# Side-chain changes in a nanobody directed at a DUF1987 protein

The starting design is a 122-residue nanobody (VHH) that sits against a largely helical face of a DUF1987 domain-containing protein from the Bacteroidota/Chlorobiota group. All structures and outcomes here come from computation, and none has been tested experimentally.

Target sequence: MSEDLKIDGTEDSPTIELNAERGEIVISGRSLPEDAFSFYAPVMNWISSYISSPKSESVFIFKLEYFNTASAKQIFKIVGMANDLSKTHKVSVKWYYDEGDRDMLSSGERFSKLTNLPFEYIQN

Starting nanobody: QVQLQESGGGLVQAGGSLRLSCAASGTTSDFFMMGWYRQAPGKERELVASIYFDVLAKYADSVKGRFTISRDNAKNTVYLQMNSLKPEDTAVYYCAVVDDLLDIDDEDYYYWGQGTQVTVSS

The two are predicted to dock like this:
């Protein structure tokens, strides 16, 4: 049974809010942790556990202002897990970007295209 | 500056196997994409296989089930295991990498190796 996971963000690390009851995975803020693998490891473990007994609908929400290459690898793994879940359950991905931030929008579009998982793009 | 060195090409009979390697030097970057392209005489260069981080691999239809791409991030090296080779696989094989996911759609931003010849005889 997955318990909820909440990690408060910092200037250089995102806020993590994972809710099993609502099927809601939220990652927000800036992602430049010193060790991206270690920072995201509990997030990866949580999502793996959630997917073993998921809600009928799940929502993955990315409200990222910025992420570096090491974080991009972790985010792409999460998108891959969302895509795997989408083969058997309803999955929504909401990808937020600031007005004029073409790089953030393009990053979401590329992850969506590579995994064949449609995203909803939402301008802040 | 990133430099790429391919190895493992050669002459092989149809049905045989080869393993290509491409080692990146000059940086310790975790590349977004590493891949293999090939160009046969008189043809345009085509993507053969690509691997995105260590998460997702994609293959040209003509090689699916026969070729396997993999990477060793500790060595900054990408491999192409080529099984059940056919004369149609004869080409110069090029390693390519791209550092940033924003550059993936523009091959002008790719780093390219010098190529290694693969020749498959019938």
């Amino acid at each position: 049974m997955s318990e909820d996971l909440k990690i408060d963000g910092t200037e250089d690390s995102p806020t993590i809010e994972l809710n099993a009851e609502r099927g809601e995975i939220v990652i927000s803020g800036r992602s430049l942790p010193e060790d991206a693998f270690s920072f995201y490891a509990p997030v990866m473990n949580w999502i793996s556990s959630y997917i073993s007994s998921p809600k009928s609908e799940s929502v993955f929400i990315f409200k990222l202002e910025y992420f570096n290459t090491a974080s991009a690898k972790q985010i792409f793994k999460i998108v891959g897990m969302a895509n795997d879940l989408s083969k058997t359950h309803k999955v929504s991905v909401k990808w937020y970007y600031d007005e004029g931030d073409r790089d953030m929008l393009s990053s979401g579009e590329r992850f969506s295209k590579l995994t064949n998982l449609p995203f909803e793009y939402i301008q802040n | 500056q990133v430099q790429l060195q391919e190895s493992g090409g050669g002459l092989v009979q149809a049905g045989g196997s080869l393993r290509l390697s491409c080692a990146a030097s000059g940086t310790t970057s975790d590349f977004f994409m590493m891949g293999w392209y090939r160009q046969a005489p008189g043809k345009e260069r085509e993507l053969v296989a690509s691997i995105y981080f260590d998460v997702l691999a994609k293959y040209a239809d003509s090689v699916k089930g026969r070729f396997t791409i993999s990477r060793d991030n500790a060595k900054n090296t990408v491999y192409l295991q080529m099984n059940s080779l056919k004369p149609e696989d004869t080409a110069v094989y090029y390693c390519a990498v791209v550092d940033d996911l924003l550059d993936i759609d523009d091959e002008d931003y790719y780093y390219w190796g010098q190529g290694t010849q693969v020749t498959v005889s019938s």

Residues are numbered sequentially along each chain, not by an antibody scheme. The binder's CDR2 residues Tyr52, Phe53, Val55 and Leu56 cover a patch spanning target Thr69, Ala72, Lys73, Phe76, Lys77 and Leu114. Binder Phe32 in CDR1 and Lys58 in CDR2 also meet Leu114, while binder Asp30 and Asp54 form salt bridges with Lys73. CDR3 lies against a neighboring stretch that includes target Ser107, Arg110 and Phe111.

Each design is compared with its parent, the best design up to that point.

## 1. F32M and L102I

Together, F32M in CDR1 and L102I in CDR3 are predicted to be harmless, with no clear gain. The pose shifts: residue 32 moves from target Leu114 to Lys73 and Phe76, and residue 102 from target Asp103 and Ser106 to Arg110. Binder Asp30 switches its salt bridge from target Lys73 to Lys77, and Asp54 loses its own. Gains and losses appear to cancel, and the parent stays.

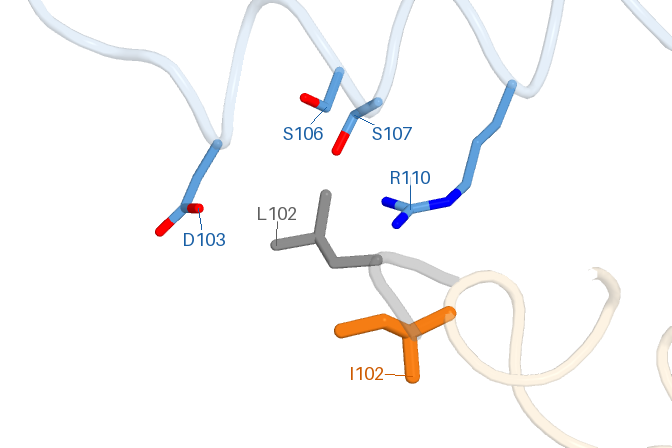
Close-up of L102I near target Asp103, Ser106, Ser107 and Arg110, with the old side chain gray, the new one orange and target residues blue. Throughout, dashed lines are the polar contacts of just the one model drawn; the text goes by what most predictions agree on, which may be fewer bonds.

## 2. L56M and L102Y

The pairing of L56M with L102Y is predicted to be harmful. The longer Met56 adds contacts with target Asn83 and Thr115, and Tyr102 hydrogen-bonds to target Ser107. However, binder Phe53 leaves Ala72, Leu101 leaves Ser107, and Asp54 loses its salt bridge. The new contacts may not repay these losses, and neither change is kept.

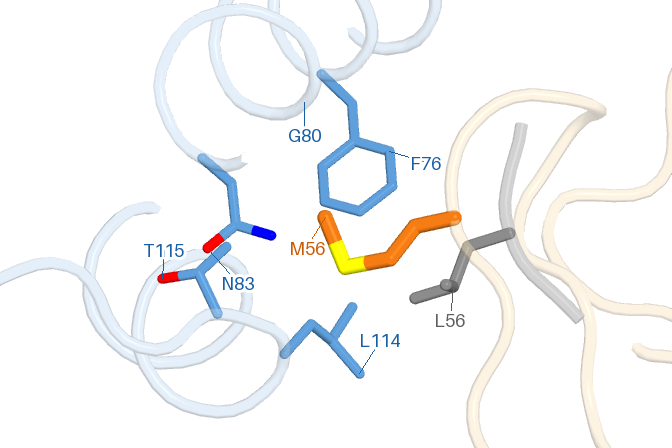
Close-up of L56M with target Phe76, Gly80, Asn83, Leu114 and Thr115.

## 3. F53Y and V55A

Changing CDR2 with F53Y and V55A is predicted to be harmful. Tyr53 trades target Thr69 and Ala72 for Phe76, while Ala55 meets target Phe76 and Lys77 with less nonpolar surface than valine offers. The salt bridge from binder Asp54 disappears, as does the hydrogen bond from Lys58 to the target backbone. The starting design remains the parent.

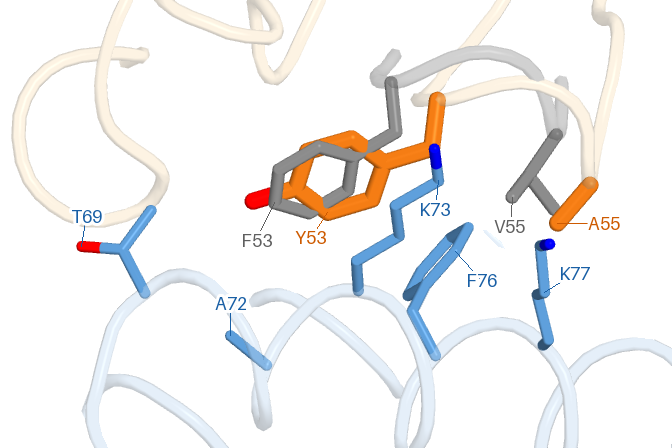
Close-up of F53Y and V55A with target Thr69, Ala72, Lys73, Phe76 and Lys77.

## 4. F53Y and L56I

Combined with L56I, F53Y is predicted to be helpful. Tyr53 again rests on target Lys73 and Phe76, and the branched Ile56 keeps Phe76 while giving up Leu114. The binder's Asp54 salt bridge is lost here too, so it seems dispensable. The contrast with design 3 suggests that retaining Val55, introducing Ile56, or both make the difference. Both changes carry forward.

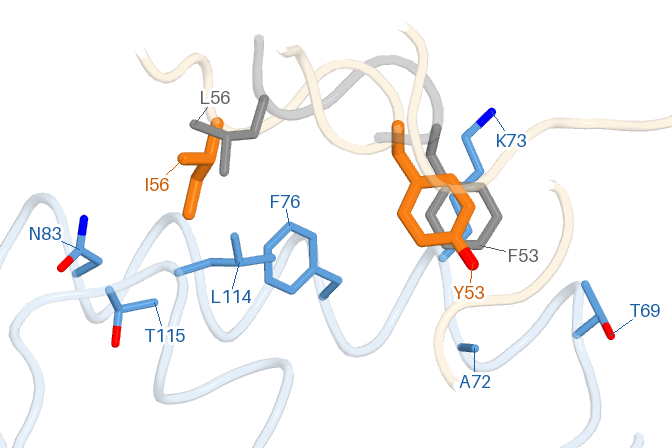
Close-up of F53Y and L56I with target residues including Lys73, Phe76 and Leu114.

## 5. Y53W and L101Y

Y53W in CDR2 and L101Y in CDR3 are jointly predicted to be helpful. Trp53 adds target Ala72 to its contacts with Lys73 and Phe76. Tyr101 also reaches Ala72, keeping target Ser107 and Phe111 but releasing Arg110. The larger rings plausibly fill the space over the small alanine, offsetting a lost hydrogen bond from binder Lys58. Neither can be credited alone, and this design becomes the parent.

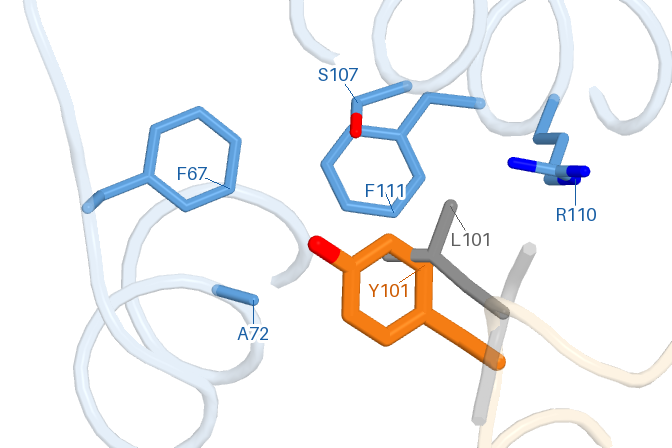
Close-up of L101Y with target Phe67, Ala72, Ser107, Arg110 and Phe111.

## 6. Y52L

On its own, Y52L in CDR2 is predicted to be harmful. Leucine touches the same target residues as tyrosine, Phe76 and Leu114, and binder Lys58 even regains its hydrogen bond. The contacts do not explain the result, although a flat ring may fit this surface better. Tyr52 stays.

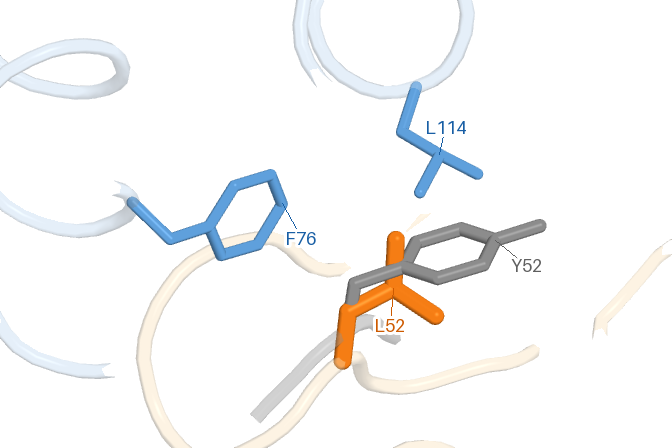
Close-up of Y52L with target Phe76 and Leu114.

## 7. D30G

The CDR1 change D30G is predicted to be harmful. Aspartate forms a salt bridge with target Lys73, whereas glycine makes no lasting contact. Losing the charge pair is the likely cause, perhaps along with added loop flexibility. Asp30 is retained.

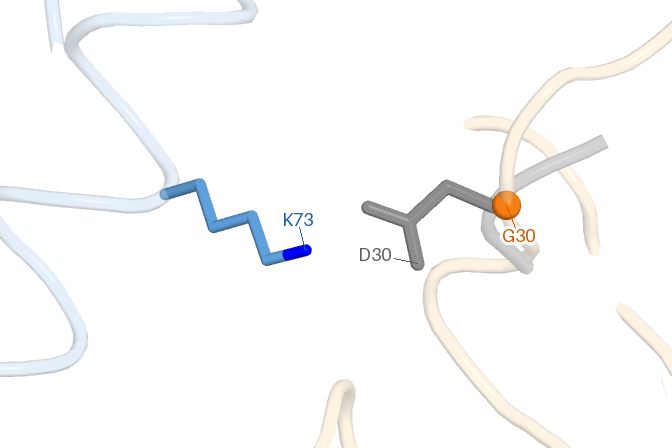
Close-up of D30G with target Lys73.

## 8. Y101R

Y101R is predicted to be very harmful. Tyrosine lies on target Ala72, Ser107 and Phe111, but arginine finds no stable partner, and binder Ile104 and Asp105 both lose target Arg110. A positive charge probably suits neither this mostly nonpolar patch nor the nearby arginine. The parent is unchanged.

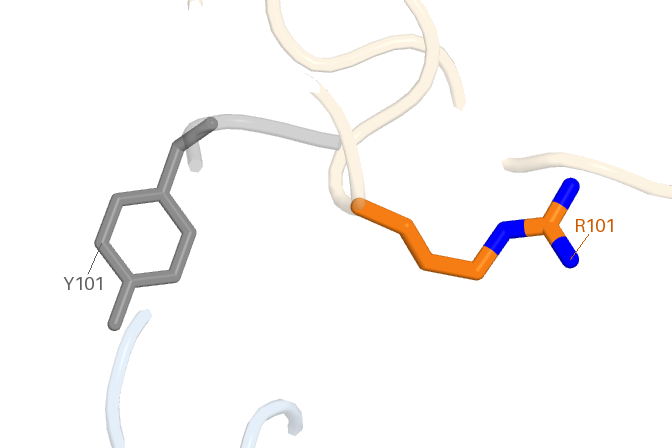
Close-up of Y101R, with the old binder laid onto the new pose and no target residue near enough to draw.

## 9. I56N

At position 56, I56N is predicted to be strongly harmful. Asparagine leaves target Phe76, instead touching Thr115 and hydrogen-bonding to the backbone of Leu114. That bond is apparently a poor substitute for nonpolar packing against the ring, so Ile56 stays.

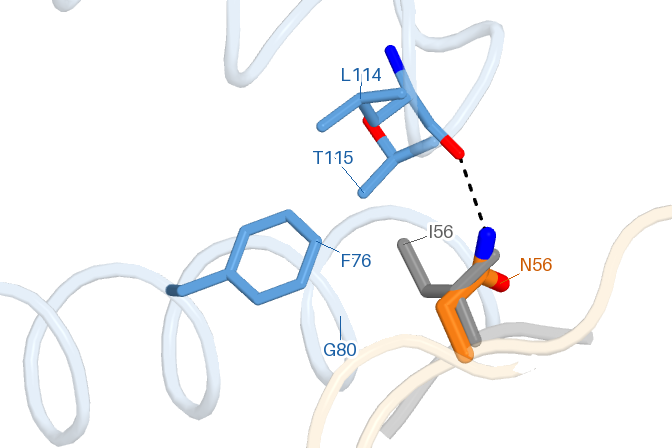
Close-up of I56N with target Phe76, Gly80, Leu114 and Thr115.

## 10. L102R

In CDR3, L102R is predicted to be helpful. Leucine only grazes target Ser107 and Arg110, whereas Arg102 hydrogen-bonds to Arg110 through its backbone. Because the bond does not use the new side chain, the benefit may be indirect, with a polar residue tolerating exposure and letting the loop settle. Arg102 joins the parent.

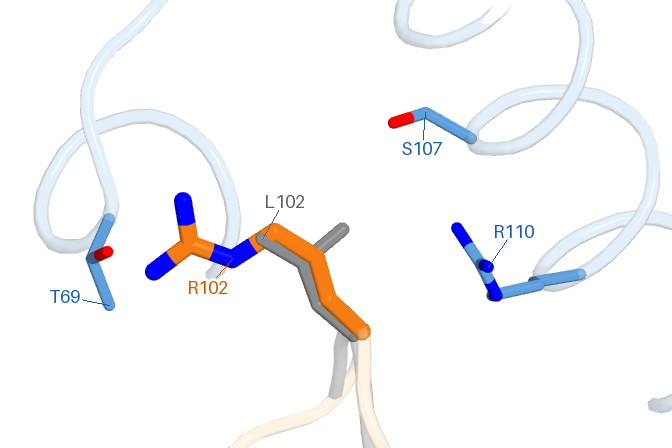
Close-up of L102R with target Thr69, Ser107 and Arg110.

## 11. F32L and Y101Q

F32L together with Y101Q is predicted to be very harmful. Residue 32 leaves target Leu114 and only brushes Arg110, while Gln101 fails to hold target Ala72 and Phe111. Binder Arg102 and Ile104 also detach from Arg110. Removing both rings seems to loosen the interface, though their shares cannot be separated. Both changes are dropped.

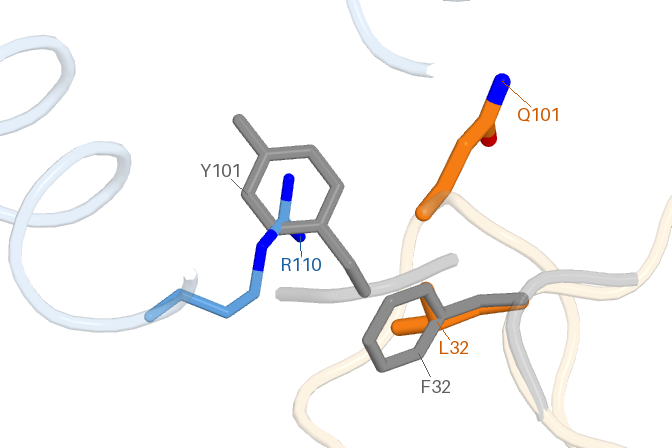
Close-up of Y101Q and F32L with target Arg110, the old binder laid onto the new pose.

## 12. I56D

The change I56D is predicted to be severely harmful. In this parent, isoleucine covers target Phe76, Gly80 and Leu114, and aspartate keeps none of these contacts. Burying a carboxylate on a nonpolar surface is costly, which fits the result with asparagine. Ile56 remains.

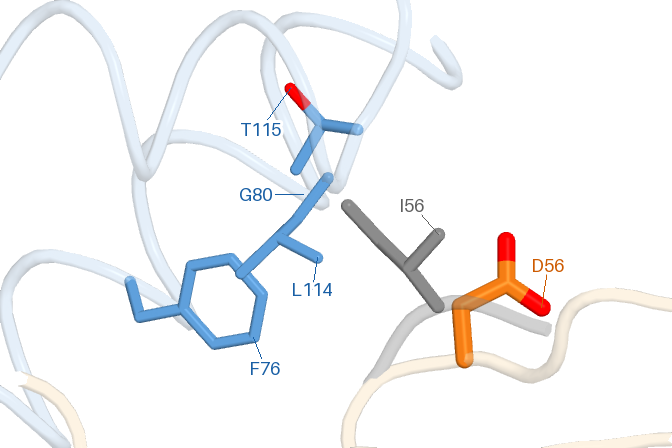
Close-up of I56D with target Phe76, Gly80, Leu114 and Thr115.

## 13. Y101F

Removing a hydroxyl through Y101F is predicted to be harmless. Phenylalanine preserves the contacts with target Ala72 and Phe111 and adds Ser107, suggesting that the ring does most of the work. With no clear advantage, the parent keeps Tyr101.

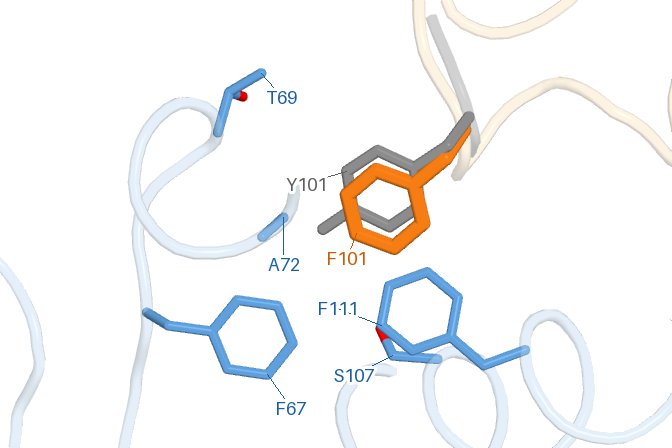
Close-up of Y101F with target Phe67, Thr69, Ala72, Ser107 and Phe111.

## 14. R102K

R102K is predicted to be neutral. Lysine makes the same backbone hydrogen bond to target Arg110, so the guanidinium group appears unnecessary and either long, basic side chain serves. Arg102 stays.

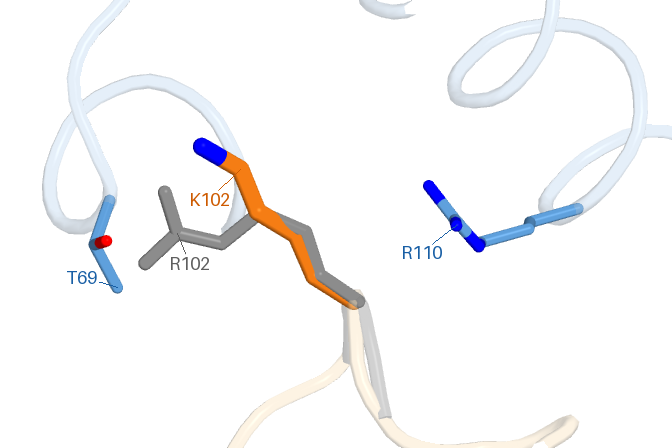
Close-up of R102K with target Thr69 and Arg110.

## 15. Y52F and K58E

The CDR2 pair Y52F and K58E is predicted to be highly harmful. The binder adopts a different pose, with Phe52 exchanging target Leu114 for Ala72. Lys58 in the parent touches Leu114 and hydrogen-bonds to the backbone of target Lys113, but Glu58 ends up against Thr69. Glutamate cannot donate that bond, a plausible cause, although the lost tyrosine hydroxyl may contribute. Neither change is adopted.

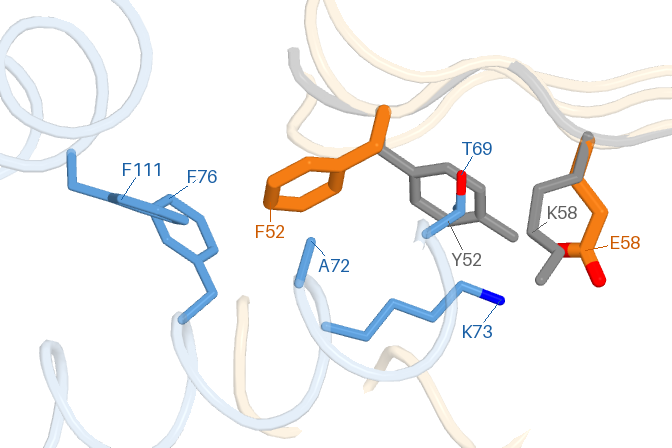
Close-up of Y52F and K58E with target Thr69, Ala72, Lys73, Phe76 and Phe111, the old binder laid onto the new pose.

## 16. F32H and Y101F

With F32H alongside it, Y101F is predicted to be very harmful. Phe101 spreads onto target Phe67, Ser107 and Arg110, but His32 abandons target Leu114 and scarcely reaches Thr69. Since Y101F alone is harmless in this parent, the damage probably comes from the more polar histidine. The parent stands.

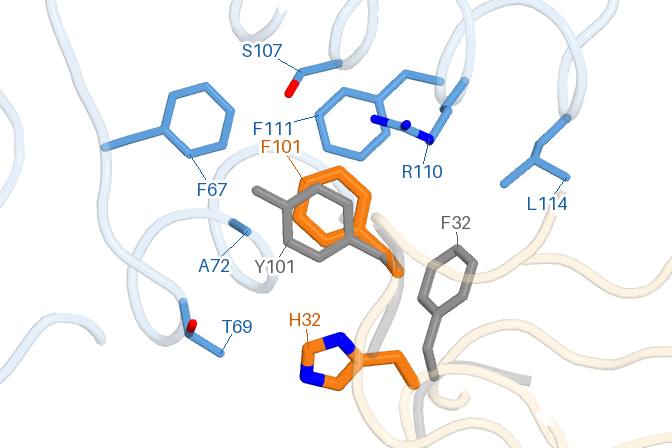
Close-up of Y101F and F32H with target residues including Thr69, Ala72, Phe111 and Leu114.

## 17. Y52F and Y101T

Y52F plus Y101T is predicted to be harmful. Phe52 retains target Phe76 and Leu114, whereas the short Thr101 loses target Ala72 and only skims Arg110 and Phe111. Binder Arg102 loses its hydrogen bond, and Ile104 leaves Arg110. The contacts point to position 101, but Y52F is not tested alone. Neither change is kept.

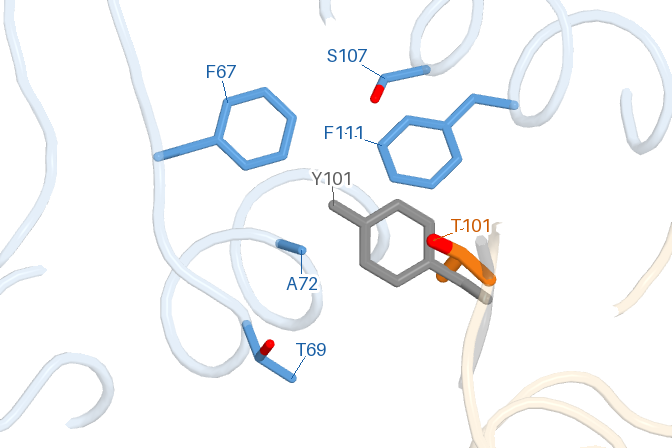
Close-up of Y101T with target Phe67, Thr69, Ala72, Ser107 and Phe111.

## 18. Y101M

Y101M is predicted to be harmful. Methionine touches target Ser107 and Phe111 but misses Ala72, and binder Phe32 loses target Leu114. A flexible nonpolar chain seems to replace the ring only in part, so Tyr101 is retained.

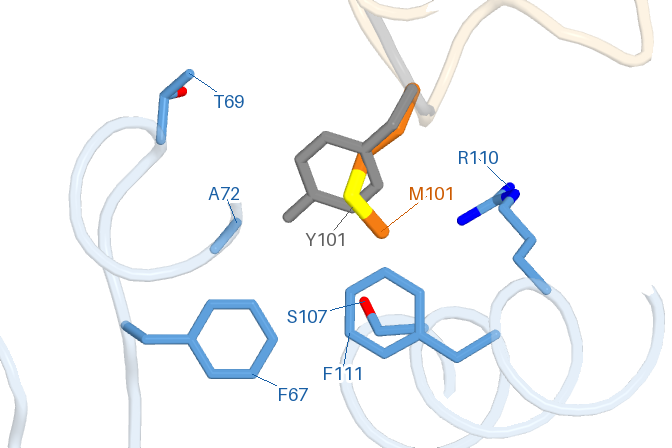
Close-up of Y101M with target Phe67, Thr69, Ala72, Ser107, Arg110 and Phe111.

## The resulting design

Design 10 is the best overall, carrying F53W, L56I, L101Y and L102R relative to the start. Its interface is modelled with confidence and is predicted to be far better than the starting one.

Final nanobody: QVQLQESGGGLVQAGGSLRLSCAASGTTSDFFMMGWYRQAPGKERELVASIYWDVIAKYADSVKGRFTISRDNAKNTVYLQMNSLKPEDTAVYYCAVVDDYRDIDDEDYYYWGQGTQVTVSS

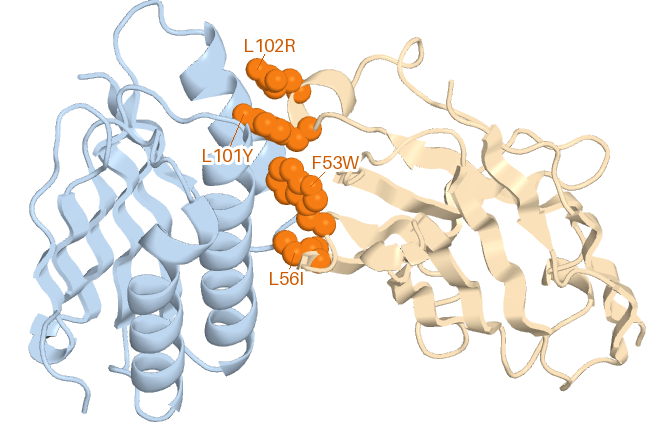
The whole final complex, with the target pale blue, the binder pale orange and side chains that differ from the start as orange spheres.

## What the target wants from a binder

The predictions favor nonpolar coverage of target Ala72, Phe76, Phe111 and Leu114. Binder position 101 does best with an aromatic ring, tyrosine or phenylalanine, across Ala72 and Phe111. Position 56 suits a nonpolar side chain such as isoleucine against Phe76. Binder Phe32 and Tyr52 cover Leu114, while Trp53 and Val55 complete the packing around Phe76, although these last two are only assessed in paired changes.

Around this core, the predictions favor binder Asp30 opposite target Lys73, and arginine or lysine at 102, whose backbone bonds to target Arg110. They also support keeping binder Lys58 near the backbone of target Lys113, on less direct evidence. Binder Ile104 on Arg110 and Asp105 paired with Lys113 round out the modelled interface but are never varied.

The changes to avoid are polar or charged side chains at 56, charged or other nonaromatic replacements at 101, leucine at 52, glycine at 30 and probably histidine at 32. On this surface, a new hydrogen bond is not expected to make up for lost packing in the nonpolar core.